The target is a bacterial clan AA aspartic protease.

Target sequence: MISGSVRNREAIIEIEVSAPGQPPQQVAAVIDTGYNGYLTLPGQLVTALRLPFVGHRRGTLADGSVTRLDVYLATVPWHGHPKEVLISQAAGAPLIGMSLLDGSRMTVDVVDGGDVTIDELP

Starting nanobody, numbered sequentially rather than by an antibody scheme: QVQLQESGGGLVQAGGSLRLSCAASEHTSSIDALGWFRQAPGKEREFVAAIILAEDFAYYADSVKGRFTISRDNAKRTQYLQMSSLKPEDTAVYYCAARRRGSSFRRASEYNYWGQGTQVTVSS

Predicted structure:
């Protein structure tokens, strides 16, 4: 079971992110059901984690603008198993998208300090 | 049920180019990745390339990066593998595949739907 809390009207969970041959680091990420990809990270964190670059994609940001996004590869333990995750580099807080949530039930008590839980669907 | 059919294989000289096609029998919103794998005689099936659909992102095996391009045409329910600068070591049966969900888009065992394969032979 993956858990977190609501803070400042954001649903936040902690995930472990690692590159091949590197120790994992804890990352606080905001759940964004409007993002259909896996995970975004800001450039400083991509560099600190030494994530391998794997290419570019075109992305549409929250303000509707289209930009080129650098893409990296990481491993994230998800529901007790290592999962390969594409990381799109974007400014701001790390975001978890619907592709990472796929196959899960998410429950959010939308109040300050409310519980966030993510369970694997059968 | 999705059925996949490859075409476009054949014999080509080293340095040449070839375009493989893979047609799907129907659309499905449950697919998260489209892939190409290959298997040479006496070897295990190996990953070649994939499109991760939600991010519209193409990922390549190191051995083909810069030489191969994966793409798709949703209107035709077809994915393509454009191969260039072909080498004798690219000789294999090439398979297209589609995946509903998984932990590694490079792992063949996670792909649910497979074509029958098309032979690519690169002569020196």
């Amino acid at each position: 079971m993956i858990s977190g809390s609501v803070r400042n009207r954001e649903a936040i969970i902690e995930i472990e992110v690692s590159a091949p041959g590197q120790p994992p680091q804890q990352v606080a990420a905001v759940i964004d059901t409007g993002y259909n990809g896996y995970l975004t990270l800001p450039g400083q964190l991509v560099t600190a984690l030494r994530l391998p670059f794997v290419g570019h994609r075109r992305g549409t940001l929250a303000d509707g603008s289209v930009t080129r996004l650098d893409v990296y590869l990481a491993t994230v333990p998800w529901h007790g198993h290592p999962k390969e995750v594409l990381i799109s580099q974007a400014a701001g807080a790390p975001l978890i998208g619907m592709s990472l949530l796929d196959g899960s039930r998410m429950t959010v008590d939308v109040v300050d300090g409310g519980d966030v839980t993510i369970d694997e669907l059968p | 049920q999705v059925q996949l059919q490859e075409s476009g294989g054949g014999l080509v000289q080293a340095g040449g180019s070839l375009r493989l096609s893979c047609a799907a029998s129907e659309h499905t919103s449950s697919i998260d990745a489209l892939g190409w794998f290959r298997q040479a005689p006496g070897k295990e099936r190996e990953f070649v390339a994939a499109i991760i659909l939600a991010e519209d992102f193409a990922y390549y095996a190191d051995s083909v990066k810069g030489r191969f391009t994966i793409s798709r045409d949703n209107a035709k329910r077809t994915q393509y593998l454009q191969m260039s600068s072909l080498k004798p070591e690219d000789t294999a049966v090439y398979y297209c595949a589609a995946r509903r969900r998984g932990s590694s888009f490079r792992r063949a065992s996670e792909y649910n739907y497979w074509g029958q394969g098309t032979q690519v032979t690169v002569s020196s």

All structures and effects on binding described here are a prediction model's estimates, presumably reasonable but not measured.

The first mutant, D32H in the nanobody's CDR1, leaves predicted binding unchanged. The aspartate only grazes target Y38, whereas the histidine rests against target D102 and forms a hydrogen bond with it. The new contact brings no net benefit, and the starting design is retained.

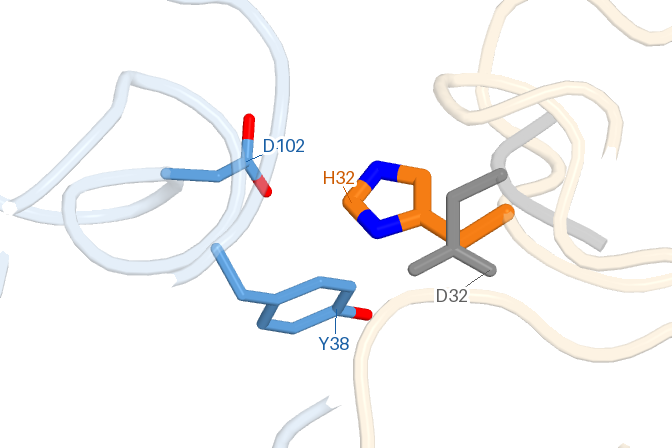
D32H is shown with the old side chain in gray, the new one in orange, and target Y38 and D102 in blue. The close-ups each come from a single predicted structure, whose polar contacts are dashed; some don't hold up in repeat predictions, and the text doesn't count them.

R101K, in CDR3, is expected to hurt. The arginine forms a salt bridge with target D102, while the lysine finds no stable partner. Both are positively charged, so the difference may lie in their reach or hydrogen-bonding geometry. R101 stays.

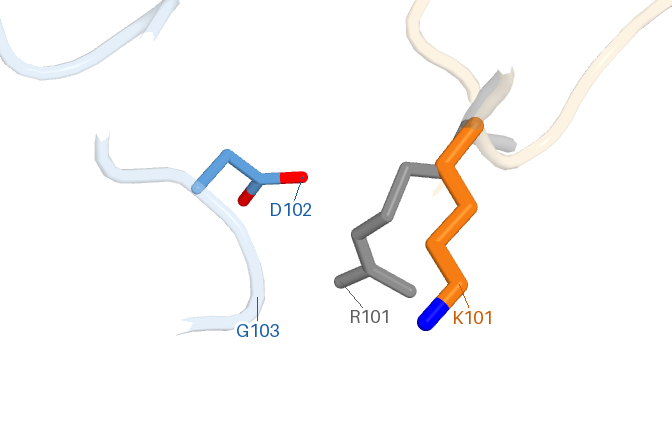
R101K is shown with target D102 and G103.

With D32L, predicted binding is unchanged. Leucine trades a glancing contact with target Y38 for an equally faint one with target D102. Position 32 appears to contribute little in this design, and the aspartate is kept.

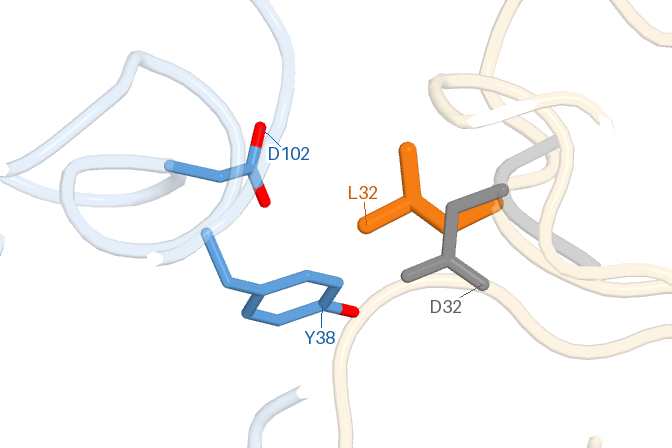
D32L is shown with target Y38 and D102.

R99S, in CDR3, is expected to make no difference. The arginine's light touch on target Y38 disappears, as does a backbone hydrogen bond from binder A54 to target N36. Neither seems essential here, but the mutation is not adopted.

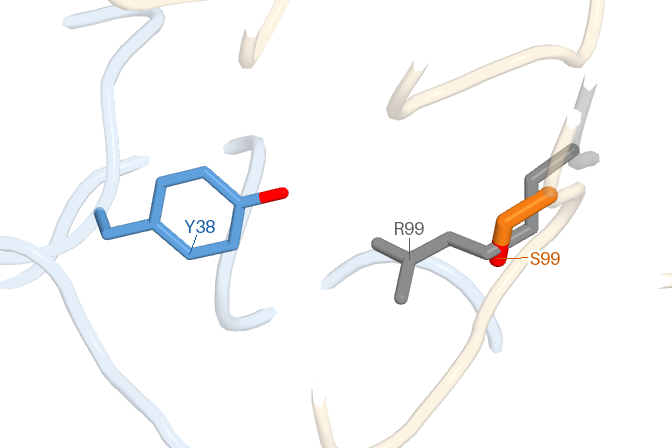
R99S is shown with target Y38.

E55M, in CDR2, improves predicted binding. Both side chains lie against target G37, Y38, R57 and L86, and the backbone hydrogen bond to target R57 persists. Methionine gives up a hydrogen bond to the backbone of target Y38, and binder D32 now sits near the like-charged target D102. The gain probably arises because a flexible, nonpolar side chain suits its aromatic and aliphatic neighbors and avoids the cost of stripping water from a carboxylate. This mutant becomes the best design so far.

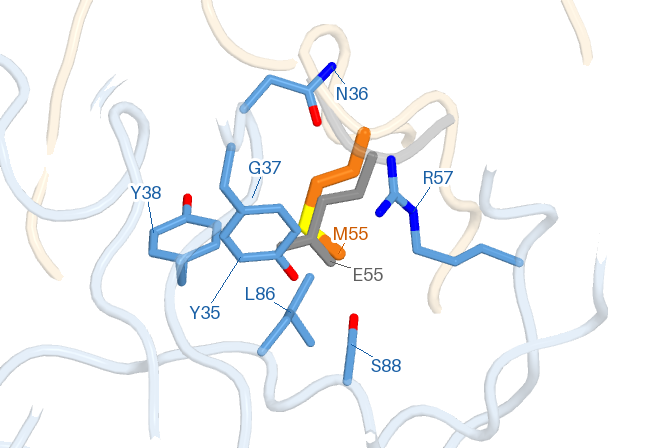
E55M is shown with nearby target residues, including G37, Y38, R57 and L86.

On this new background, R101H leaves predicted binding unchanged. The arginine's salt bridge to target D102 and contact with target G103 give way to a faint touch on D102. The salt bridge thus appears dispensable here, although R101 is retained.

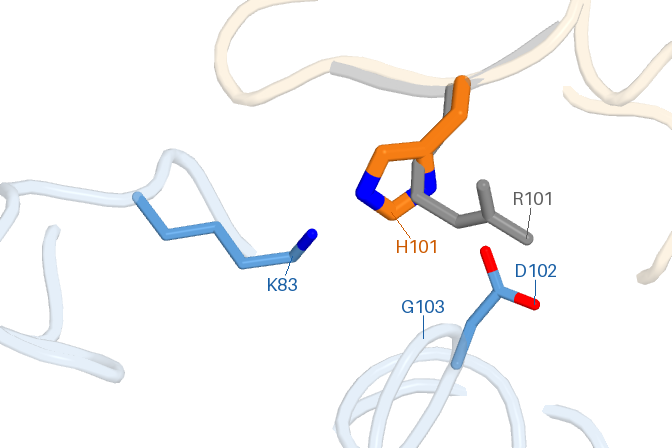
R101H is shown with target K83, D102 and G103.

R101N is expected neither to help nor to hurt, and is set aside. Asparagine only brushes target D102, and binder F105 loses a backbone hydrogen bond to target E84. Since histidine and asparagine both forgo the salt bridge without penalty, its loss alone does not explain the lysine result, which comes from a design lacking M55.

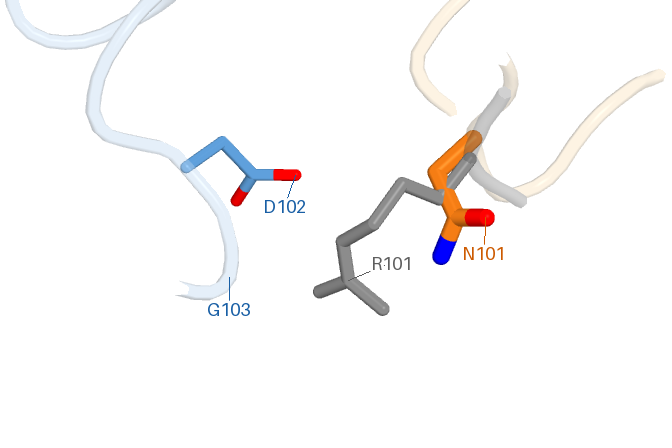
R101N is shown with target D102 and G103.

F57Y, in CDR2, reduces predicted binding. Phenylalanine lies across the target's strand residues V54, G55, H56, V71 and L86. Tyrosine adds a hydrogen bond to the backbone of target V54 and a contact with target R57, but no longer fits closely against V54 and G55. The polar bond may not repay that lost packing, and F57 stays.

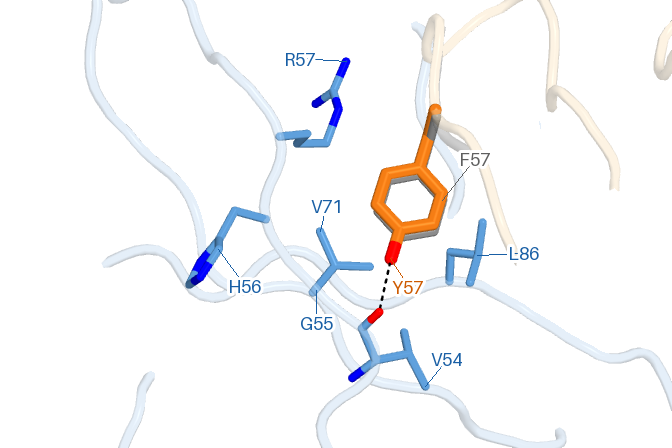
F57Y is shown with target V54, G55, H56, R57, V71 and L86.

S103Y, in CDR3, is expected to help. Serine offers only a backbone-to-backbone hydrogen bond with target E84. Tyrosine preserves it, settles against target W78, H81 and K83, and forms a hydrogen bond to target E120. Binder F105 also gains contact with target E84. The larger side chain plausibly covers surface that serine cannot reach, and Y103 joins M55 in the best design so far.

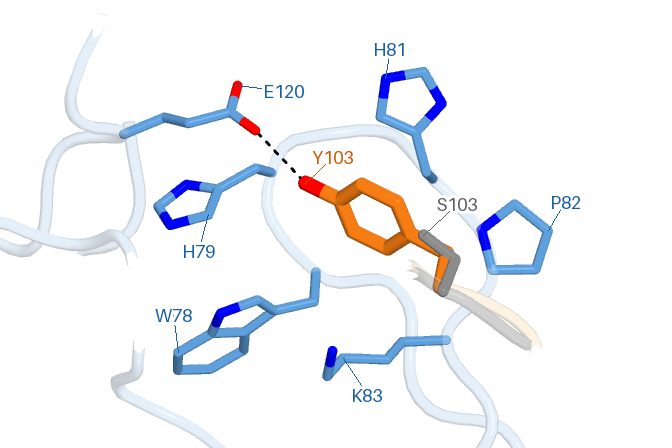
S103Y is shown with nearby target residues, including W78, H81, K83 and E120.

With Y59E, in CDR2, predicted binding is reduced. The tyrosine leans on target V54 and L73, whereas glutamate abandons these hydrophobic contacts and brings a negative charge near target E84. Binder F105 loses its packing and backbone hydrogen bond with that same residue, and binder A54 loses its bond to target N36. Repulsion and lost contacts may both contribute, so Y59 is kept.

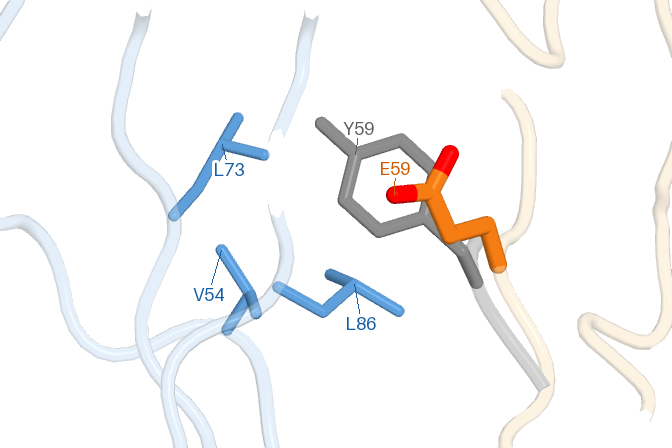
Y59E is shown with target V54, L73 and L86.

I52F, in CDR2, improves predicted binding. Both residues sit against target Y38 and L86, but the aromatic ring may fill the space better. Elsewhere, binder D32 gains a hydrogen bond to target Y38. Less favorably, binder R99 approaches the like-charged target K83, binder S104 lets go of target E84, and binder F105 leaves target L86. The contacts therefore do not single out a cause. F52 is carried forward with M55 and Y103.

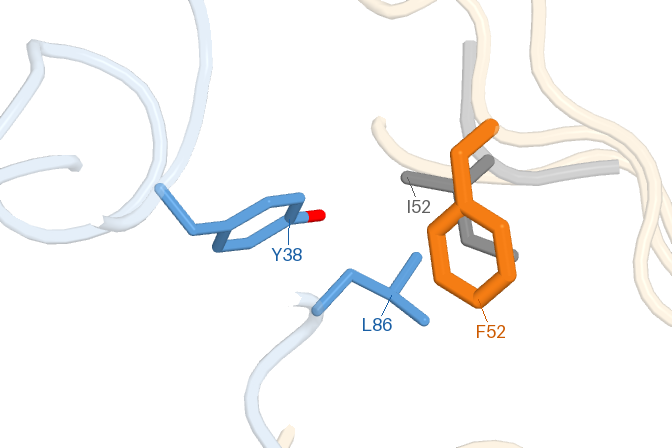
I52F is shown with target Y38 and L86.

F52Y greatly reduces predicted binding and is discarded. Tyrosine still meets target L86 but loses contact with target Y38, and the hydrogen bond from binder D32 to Y38 also disappears. Binder S104 regains its bond to target E84 and binder R99 moves away from target K83, without making up the loss. The site seems unable to accommodate the added hydroxyl group.

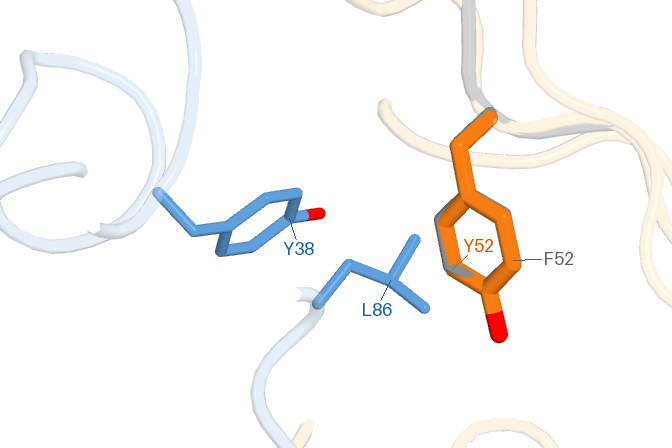
F52Y is shown with target Y38 and L86.

F57Y, now made in the design containing F52 and Y103, leaves predicted binding unchanged. Tyrosine again bonds to the backbone of target V54, but this time keeps all the phenylalanine's contacts, including target V54 and G55. This supports lost packing as the reason for the earlier penalty, and shows how a mutation's effect can depend on its background. F57 remains.

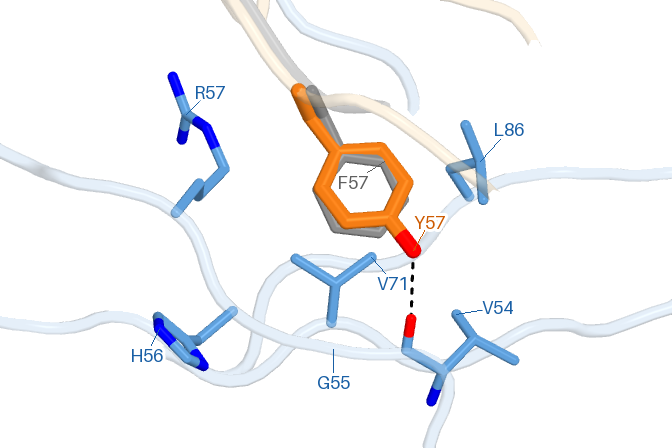
F57Y is shown with target V54, G55, H56, R57, V71 and L86.

F52G is expected to hurt severely. Without a side chain, the position loses both target Y38 and L86. Binder D32, A54 and F57 also lose their respective contacts with target Y38, N36 and H56, and D32 lies near the negative target D102, although binder S104 recovers its bond to target E84. F52 appears to brace the surrounding interface and is retained.

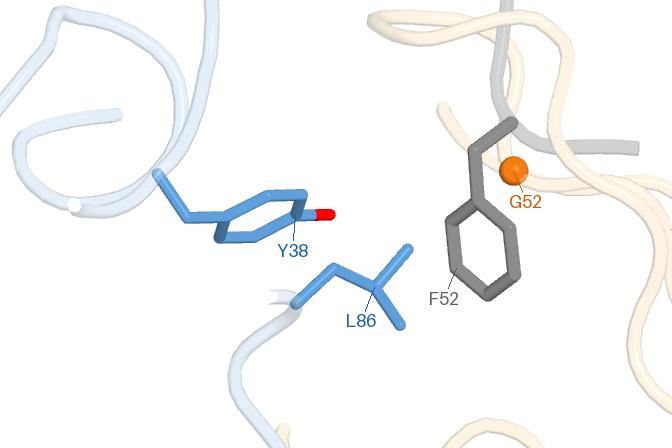
F52G is shown with target Y38 and L86.

With R100N, in CDR3, predicted binding is unchanged. Either residue merely skims target D102, which suggests a peripheral position. The best design so far keeps its arginine.

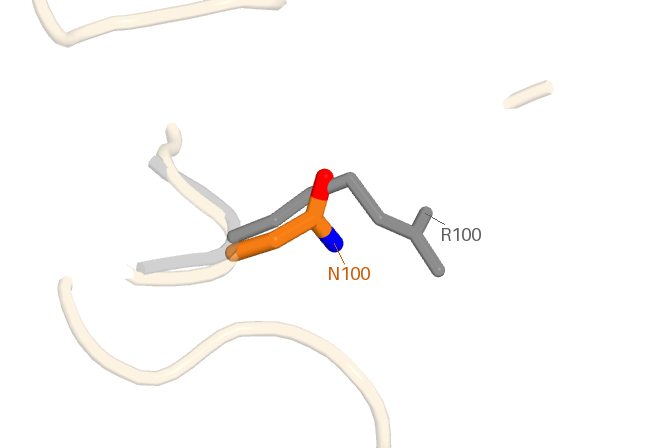
R100N is shown with no target residue close enough to be drawn.

D32Y reduces predicted binding and is not kept. The aspartate's hydrogen bond to target Y38 is exchanged for packing and a hydrogen bond with target D102, against which binder R101 now also rests. Histidine makes similar contacts at no cost in the starting design, where leucine is also tolerated, but there D32 has no bond to Y38 to lose. The aspartate may matter more once F52 is present, or tyrosine may simply be too bulky.

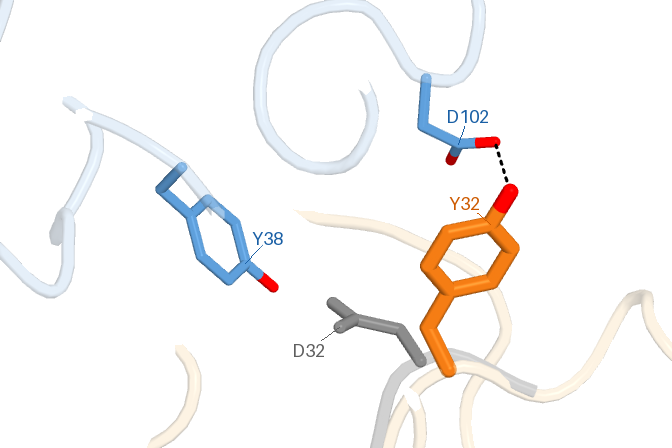
D32Y is shown with target Y38 and D102.

Y103L is expected to have no appreciable effect. Leucine keeps the contacts with target H81 and K83 and the backbone bond with target E84, while losing target W78 and E120. The advantage over serine may therefore come mainly from covering H81 and K83. Y103 stays.

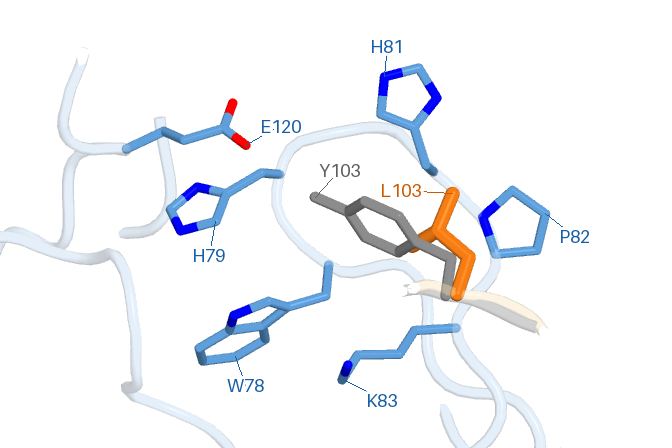
Y103L is shown with nearby target residues, including W78, H81, K83 and E120.

The best design overall is I52F+E55M+S103Y. Its predicted binding is greatly improved over the start, and its interface is modelled with confidence.

Final sequence: QVQLQESGGGLVQAGGSLRLSCAASEHTSSIDALGWFRQAPGKEREFVAAIFLAMDFAYYADSVKGRFTISRDNAKRTQYLQMSSLKPEDTAVYYCAARRRGYSFRRASEYNYWGQGTQVTVSS

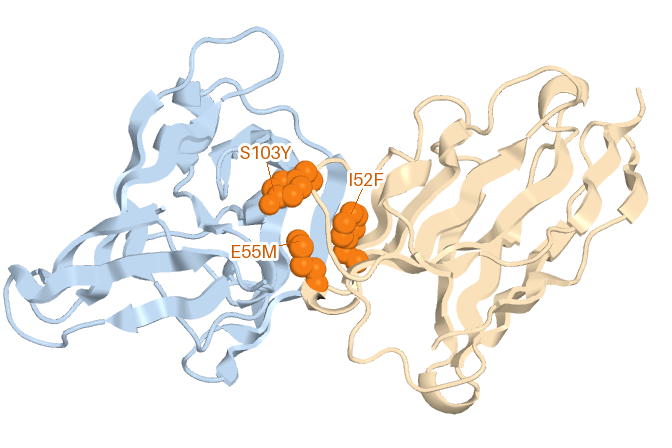
The final complex is shown with the target in pale blue, the binder in pale orange, and the side chains that differ from the start as orange spheres.

Against this target, the predictions favor a largely hydrophobic CDR2 face around target Y38, V54 and L86. On the binder, this means phenylalanine at 52, methionine rather than glutamate at 55, a closely fitting aromatic ring at 57 and tyrosine retained at 59. In CDR3, they favor tyrosine or leucine at 103, covering target H81 and K83 while the backbone pairs with target E84. Binder F105 and R106 also engage E84, the latter through a salt bridge, though neither is tested by mutation.

The predictions argue most strongly against glycine or tyrosine at binder position 52. They also disfavor glutamate at 59 and, in the backgrounds tested, tyrosine at 32 and lysine at 101. The other replacements at 99 to 101 matter little. Overall, well-fitted nonpolar surface is expected to help more than additional hydrogen bonds.